# Swapping side chains on a nanobody against a bacterial FAD-binding protein

The target is a bacterial FAD-binding FR-type domain-containing protein: MRIRLKERRHETADVTSFVFDLGGQQLEYRPGQILNYELDALSFPDERGNRRHFSISSSPTEEGIVMFTTRIRGSGFKETLRQAPIGYELTCETPEGEFILQQGETRLRHVFIAGGIGVTPYRSILRYSADMYEPLNVLMLYFNRSSADIIFRQELESMARQMPTFSLVNVLTEPEEGWKGEQGKLDYTILHKWIPSPDGLLFWVSGAPSMVGACRELLEQMGAKEQNIRTDRFMGY

The starting binder is a 114-residue nanobody: QVQLVESGGGLVQAGGSLRLSCAASGSIRSFILTGWYRQAPGKQRELVAAIVFGGFINYADSVKGRFTLSRDNAKNTVYLQMNSLKPEDTAVYYCNVYDTGEYWGQGTQVTVSS

Here is the predicted structure of the unmutated complex.
């Protein structure tokens, strides 16, 4: 499918959302899925090539567009898109991935655990729930270094205010003076504070591979069953 | 901004009872976490009891069966009923809430004499 760059949104100092116009075409995807993108050429060639996959950060309810959100760190792919003119054309493929709500799961109680850019599938899921008026019972524990690093902060806080079933806890390791949110790292103490028992909960973990591995181990030590822990690892730099 | 006012602390003999109250300036129904922590001299602040996500009440093992956490949403007040008090319960008790950030009361002293 051919799509065109419509907008770049500056989310944080080094995180950008790329919004693509579907040109009247339909892209059928479920919140939490990934999409593969292929550039015709790199303006900044490197050995990683012209093809990447990203979690879809848009919701299907955001008609006529698809969006991904990524940290810009000098890859040829990302730098090419960062400098591309509006209307720049590229190829996307069929959506894939199973980091999604299954039928009947909207009635369950969910715990979303995110590290940094790992928030992107959750933005898609939460935006969909909000726009469809389908309440999702969620506690989100969102880990970052500082408040300046919190991607989608205003939107997530707005959704938490509008949806009584969505609770948001921002956890910072290096907060600035005057920070009122949670402080600490992803460890047993923080998890047990907010999740005294894993019973009846469906856990979602999204972030860097080391964070996902550590979180899974902690949840299992707390008594969460393997079938109730979902993971999404952000290995595509 | 959330403001919290604790009351109900004081001196009591071992085996006695006290009821702590915490009045909040905002609606406590919207708080993700509402509860009590305590700090004895020379020790770290520790959880006593809190209402958390899903309506579960998380009690410290040392107070289970003796302390009861409750809330009155109409009065925006959370209560800690403390029964069968022991000298080791002596501490400053802090009301604690979380909505978009964490807020603490000024603390109320509880002293249990042997």
């Amino acid at each position: 499918m051919r799509i065109r760059l419509k907008e770049r949104r500056h989310e944080t100092a080094d995180v950008t959302s790329f919004v693509f116009d579907l040109g009247g075409q339909q892209l059928e995807y479920r919140p939490g899925q990934i999409l593969n993108y292929e550039l015709d050429a790199l303006s900044f060639p490197d050995e990683r090539g012209n093809r990447r996959h990203f979690s879809i950060s848009s919701s299907p309810t955001e008609e006529g567009i698809v969006m991904f959100t990524t940290r810009i760190r000098g890859s040829g792919f990302k730098e090419t898109l960062r400098q591309a003119p509006i209307g720049y054309e590229l190829t996307c493929e069929t959506p894939e991935g199973e980091f999604i709500l299954q039928q009947g799961e909207t009635r369950l109680r969910h715990v979303f655990i995110a590290g940094g850019i790992g928030v992107t599938p959750y933005r898609s899921i939460l935006r969909y729930s909000a726009d469809m008026y389908e309440p999702l019972n969620v506690l989100m524990l969102y880990f970052n270094r500082s408040s300046a690093d919190i991607i989608f902060r205003q939107e997530l806080e707005s959704m938490a205010r509008q949806m009584p079933t969505f609770s948001l806890v921002n956890v910072l390791t290096e907060p600035e003076e005057g920070w009122k949110g949670e402080q600490g790292k992803l460890d047993y103490t923080i998890l047990h504070k907010w999740i005294p028992s894993p019973d009846g909960l469906l856990f979602w973990v999204s972030g860097a591979p080391s964070m996902v591995g550590a979180c899974r181990e902690l949840l299992e030590q707390m008594g969460a069953k393997e079938q109730n822990i979902r993971t999404d690892r952000f290995m595509g730099y | 901004q959330v403001q919290l006012v604790e009351s109900g602390g004081g001196l009591v003999q071992a085996g006695g009872s006290l009821r702590l109250s915490c009045a909040a300036s905002g609606s406590i129904r919207s708080f993700i976490l509402t509860g009590w922590y305590r700090q004895a001299p020379g020790k770290q602040r520790e959880l006593v009891a809190a209402i958390v996500f899903g309506g579960f009440i998380n009690y410290a093992d040392s107070v289970k069966g003796r302390f009861t956490l409750s809330r009155d949403n109409a009065k925006n007040t959370v209560y800690l009923q403390m029964n069968s008090l022991k000298p080791e319960d002596t501490a400053v008790y802090y009301c604690n809430v979380y909505d978009t950030g964490e807020y603490w009361g000024q603390g109320t002293q509880v002293t249990v004499s042997s």

All complexes here are modelled, and all outcomes are predictions drawn from them rather than measurements. Numbering runs sequentially along each chain, not by an antibody scheme. Residues cited from 109 upward are the target's, and lower ones are the binder's.

The site spans strands, loops and a helix. In the binder's CDR1 loop, I32 and L33 rest on target W194. In CDR2, F53 lies against target N137, V138 and L139, F56 meets R109, and V52 and N58 touch P196. In CDR3, Y98 contacts target V169, G181, E182 and W194, while E102 makes a backbone hydrogen bond with K180 and a salt bridge with K193.

Each mutant is built from, and compared with, the best sequence so far, called the working design.

## T100→L

T100→L probably improves binding, the prediction says. In CDR3, threonine only grazes target G181, whereas leucine reaches E157, R161 and L168. The likely gain is nonpolar packing against L168 and the carbon stems of the two charged residues. Elsewhere, binder F53 adds contacts with target H110 and L201, and Y98 loses its packing against E182. L100 enters the working design.

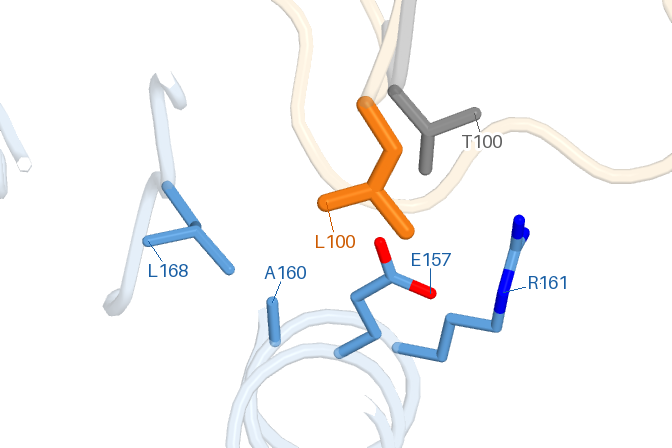
T100→L, with the old side chain in gray, the new in orange, and target E157, A160, R161 and L168 in blue. Throughout, dashed lines are the polar contacts of just the one model drawn; a bond that most other predictions lack is treated as absent in the text.

## F53→L

Upon F53→L, the complex is predicted to form far less readily. Phenylalanine spreads across target R109, H110, V111, N137, V138, L139 and L201, but leucine reaches only L201. Both are hydrophobic, so this patch apparently needs the breadth of a ring. F53 stays.

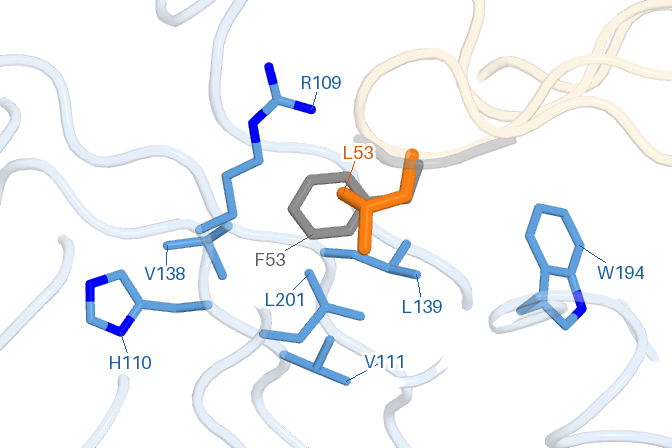
F53→L beside target R109, V111, L139 and L201.

## R29→Y and G101→R

Together, R29→Y and G101→R seem to hurt predicted binding. In CDR1, tyrosine still leans on target R161 but loses arginine's hydrogen bond to its backbone. In CDR3, R101 presses against target K180, which glycine only brushes, bringing like charges together. Either could be the cost, and neither swap is kept.

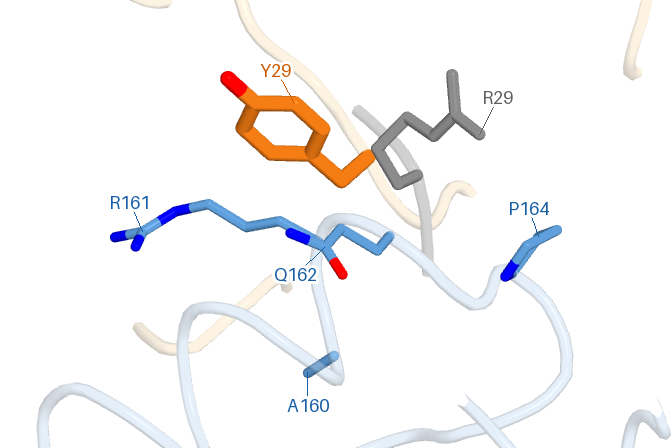
R29→Y beside target A160, R161, Q162 and P164.

## F56→I and Y98→L

The mutant with F56→I and Y98→L may well bind far less tightly than the working design, by prediction. Beforehand, F56 touches target R109, while Y98 lies against V169, G181 and W194 and hydrogen-bonds to the E182 backbone. The mutant cannot be placed reliably, so its contacts are unknown. Losing the well-connected tyrosine is a plausible cause, though not an isolated one. Both swaps are dropped.

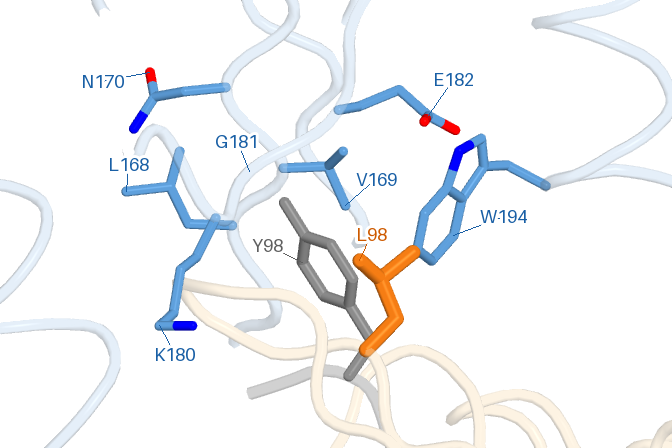
Y98→L, laid onto the earlier design's pose, near target V169, G181, E182 and W194.

## F53→M, F56→G and Y103→K

For F53→M, F56→G and Y103→K, predicted affinity is sharply down, and no dependable complex emerges. CDR2 gives up both rings that meet target R109, including the one covering V138 and L139. Y103 in CDR3 has no lasting target contact, so suspicion falls mainly on the CDR2 pair. The working design stands.

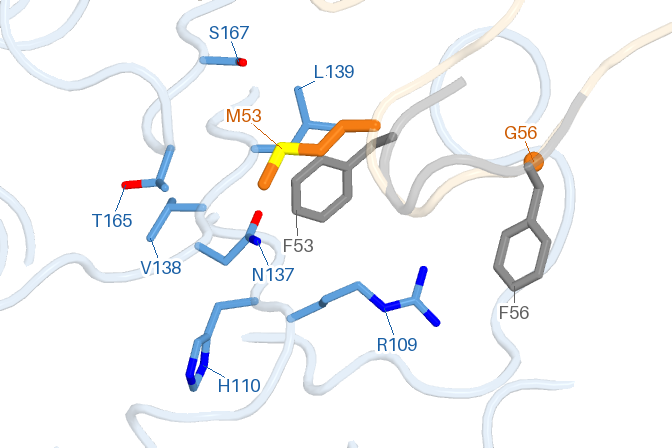
F53→M and F56→G near target R109, N137, V138 and L139.

## I32→T, F53→L and L100→K

Combining I32→T, F53→L and L100→K probably impairs binding severely, and the modelled placement is uncertain. F53→L is already damaging alone. The other swaps put polar groups where I32 meets target S167 and W194 and where L100 meets L168, but their share cannot be separated. None is kept.

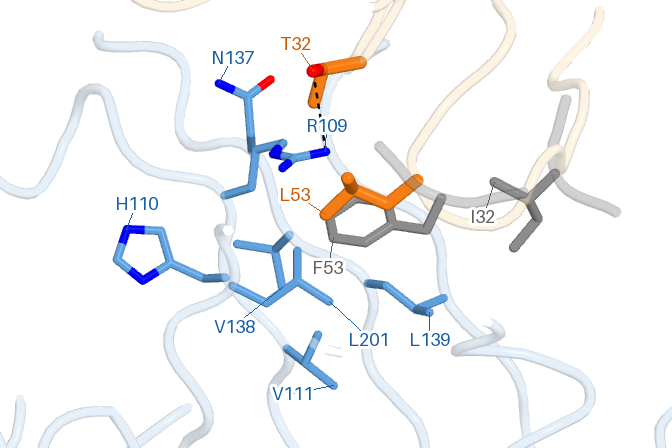
F53→L and I32→T, with target R109, V111, L139 and L201.

## S30→R

Upon S30→R, the complex is expected to form more readily. This CDR1 serine skims target P164 and S167, and arginine holds no steady contact in this model, so the contacts do not explain the gain. R30 joins the working design.

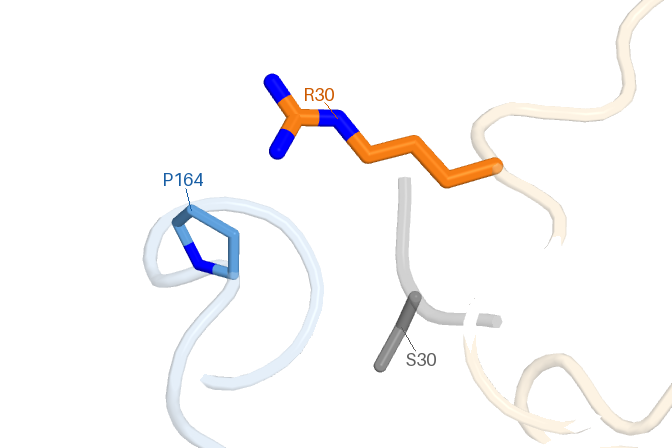
S30→R near target P164, with the old binder laid onto the new pose.

## F56→M and G101→E

The F56→M and G101→E pair seems to help predicted binding. F56 by now only skirts target R109 and D199, while flexible methionine settles against P196 and S197. E101 rests on target K180, where its negative charge may be welcome. Binder N58 also gains hydrogen bonds to the backbones of target H192 and K193, and Y98 regains its packing against E182. Neither swap can claim the credit alone, and both carry forward.

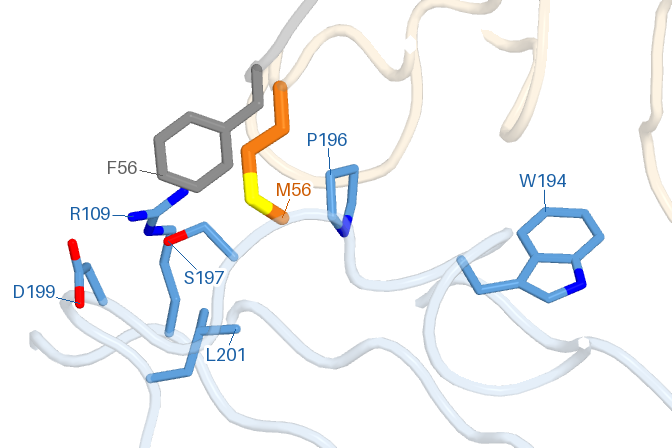
F56→M among target R109, P196, S197 and D199.

## V52→W, L100→R and E102→Q

Taken together, V52→W, L100→R and E102→Q are predicted to give much looser binding, with no trustworthy pose to inspect. Tryptophan may crowd target P196, where valine fits, and arginine would bring positive charge toward target R161. E102 bonds to target K180 through its backbone, which glutamine could also do. All are discarded.

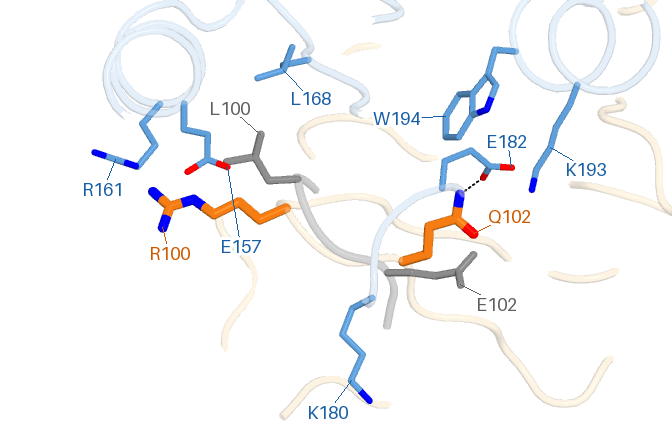
L100→R and E102→Q near target E157, R161, L168 and K180.

## I32→P, F53→W and D99→R

With I32→P, F53→W and D99→R, computed affinity is up. Tryptophan keeps target R109, V138 and L139 and trades N137 for H110, V111 and L201, consistent with a patch that suits broad rings. In CDR3, R99 hydrogen-bonds to the target R161 backbone, whereas D99 has no steady partner. Proline retains target S167 and W194 but releases L168 and V169. The gain belongs to the set, which enters the working design whole.

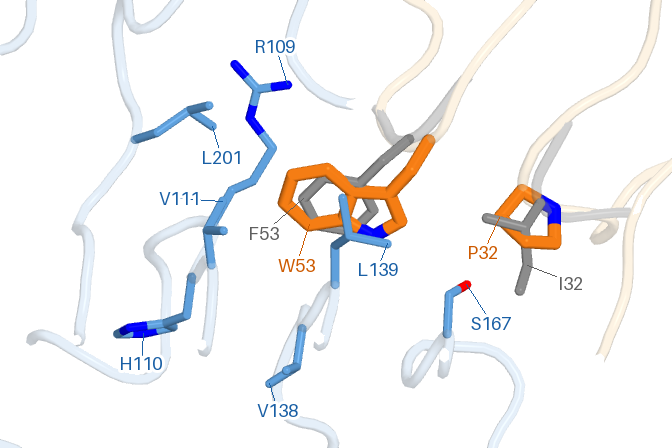
F53→W and I32→P beside target H110, V111, L139, S167 and L201.

## G54→L and G55→D

G54→L with G55→D probably makes no real difference to modelled binding. Leucine turns a glancing contact with target R109 into a fuller one, and position 55 finds no stable partner either way. Added contact at this part of CDR2 evidently need not pay off. Both glycines remain.

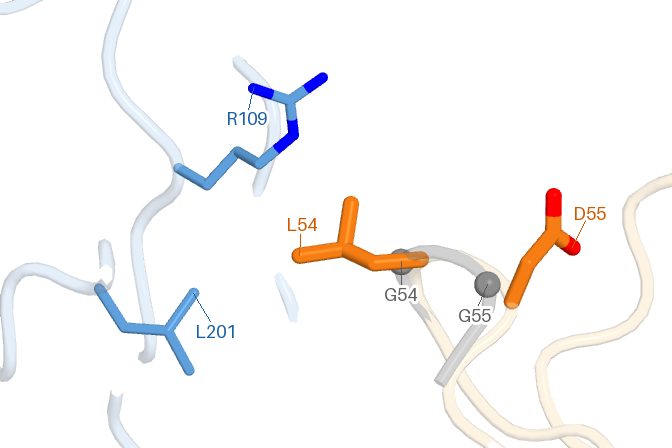
G54→L and G55→D near target R109 and L201.

## P32→L, Y98→S and L100→F

Upon P32→L, Y98→S and L100→F, the complex is predicted to form much less readily. L32 keeps proline's partners and F100 adds target A160, but little serine loses tyrosine's hold on V169, G181 and W194, making it the leading suspect. Binder R30 also slips off target P164, M56 leaves S197, and R99 loses its bond to R161. The working design is unchanged.

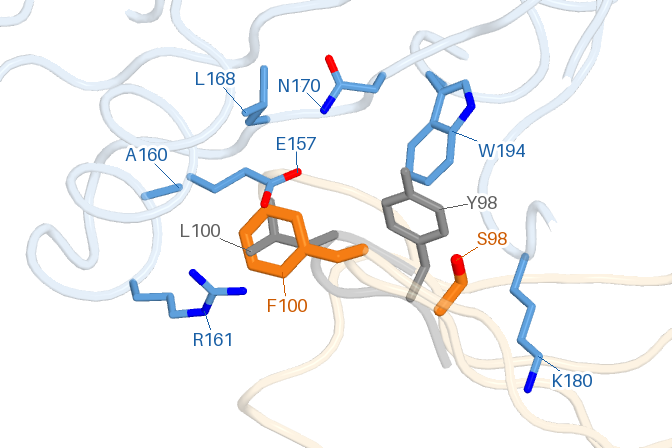
L100→F and Y98→S with target A160, R161, L168 and W194.

## N58→R

The N58→R swap seems to hurt in the prediction. Asparagine hydrogen-bonds to the backbones of target H192 and K193. Arginine keeps the K193 bond and the contact with P196 but loses H192, suggesting that the short amide fits better. Binder framework residue Y37 also loses its hydrogen bond to target K193, although R30 gains one to the R161 backbone. N58 stays.

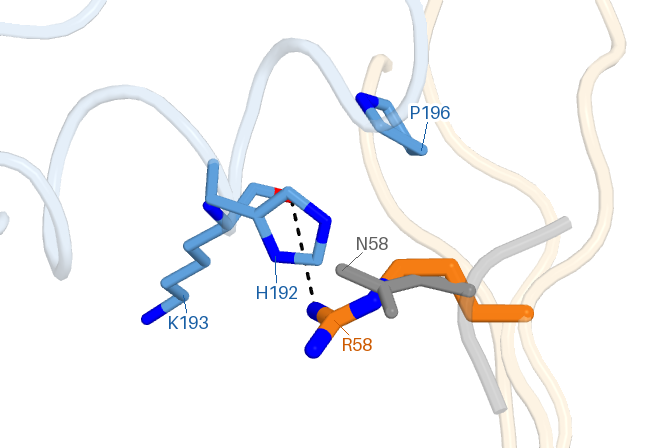
N58→R beside target H192, K193 and P196.

## G54→S, N58→D and L100→K

The mutant carrying G54→S, N58→D and L100→K is expected to bind far less tightly, and it finds no convincing position on the target. G54 has little contact to lose, only brushing target R109. Aspartate lacks asparagine's side-chain hydrogen-bond donor, which may cost the links to target H192 and K193. Lysine adds charge where leucine lies against target R161 and L168. None carries forward.

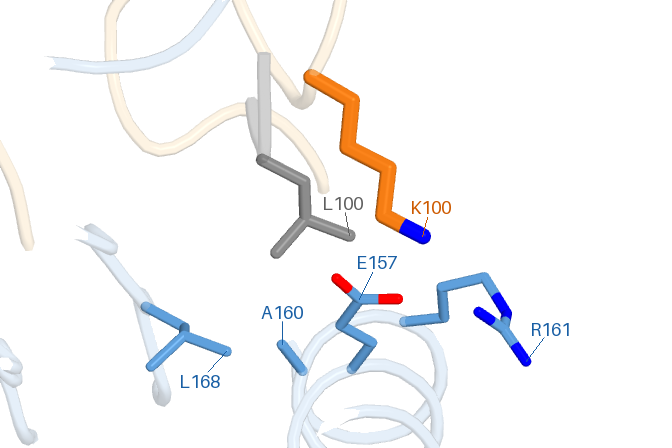
L100→K near target E157, A160, R161 and L168.

## L100→F

For L100→F, predicted affinity is about level. The ring keeps target E157, R161 and L168 and adds A160, and binder W53 gains a hydrogen bond to the V138 backbone. Perhaps offsetting this, M56 loses target S197 and R99 loses its bond to R161. Since F100 is tolerated alone, its earlier combination with P32→L and Y98→S likely suffers from one or both companions. L100 stays.

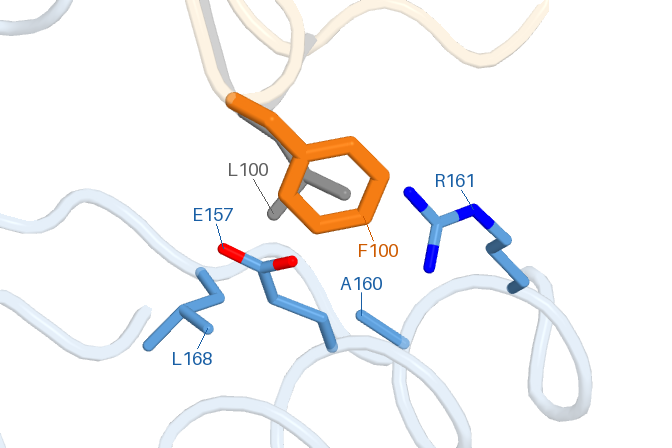
L100→F beside target E157, A160, R161 and L168.

## P32→M, Y98→K and L100→Y

P32→M, Y98→K and L100→Y together probably impair binding greatly, and the prediction yields no reliable arrangement. Lysine replaces the ring lying on target V169 and W194 with a charged chain, a plausible liability. Larger residues at 32, beside target S167, and at 100, beside L168, could also contribute. The swaps are set aside.

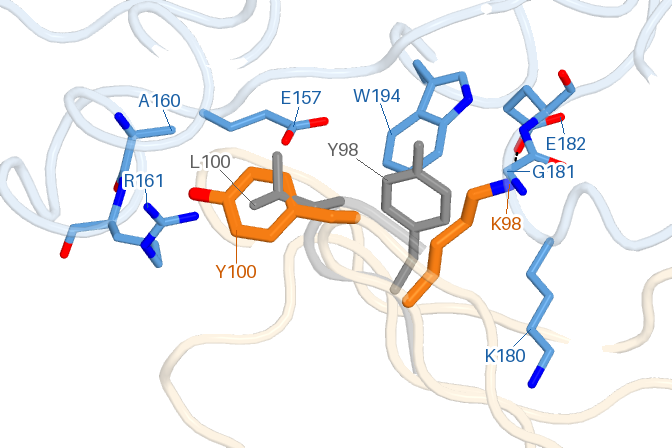
Y98→K and L100→Y near target E157, R161, G181 and W194.

## The resulting design

The best design overall carries S30→R, I32→P, F53→W, F56→M, D99→R, T100→L and G101→E. It is predicted to bind far better than the start, with a confidently modelled interface.

Its sequence is: QVQLVESGGGLVQAGGSLRLSCAASGSIRRFPLTGWYRQAPGKQRELVAAIVWGGMINYADSVKGRFTLSRDNAKNTVYLQMNSLKPEDTAVYYCNVYRLEEYWGQGTQVTVSS

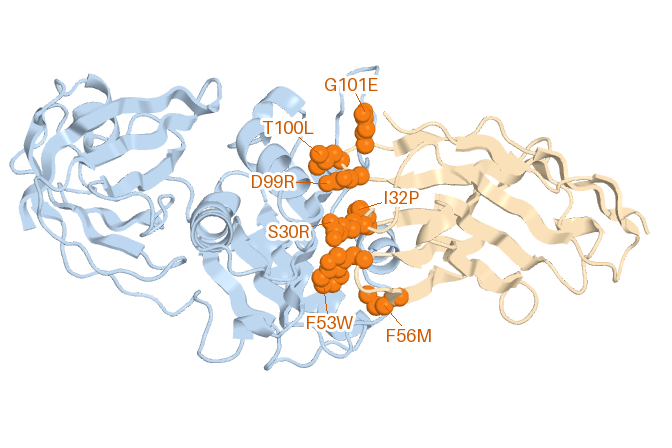
The whole final complex, with the target pale blue, the binder pale orange, and side chains that differ from the start as orange spheres.

## What this target wants

The predictions favor a broad aromatic at binder position 53, covering the target patch around V111, L139 and L201, and leucine or phenylalanine at 100, against E157, R161 and L168. They favor asparagine at 58 for its bonds to the target backbone. They also support keeping Y98 on target V169 and W194, although it is only ever replaced alongside other swaps.

Around this core, R30 helps for unclear reasons, while M56 with E101, and P32 and R99 with W53, are favored as groups. The clearest things to avoid are leucine at 53 and arginine at 58. Removing the ring at 98 or placing a positive charge at 100 also looks risky, since every combination that does so is predicted to bind far worse.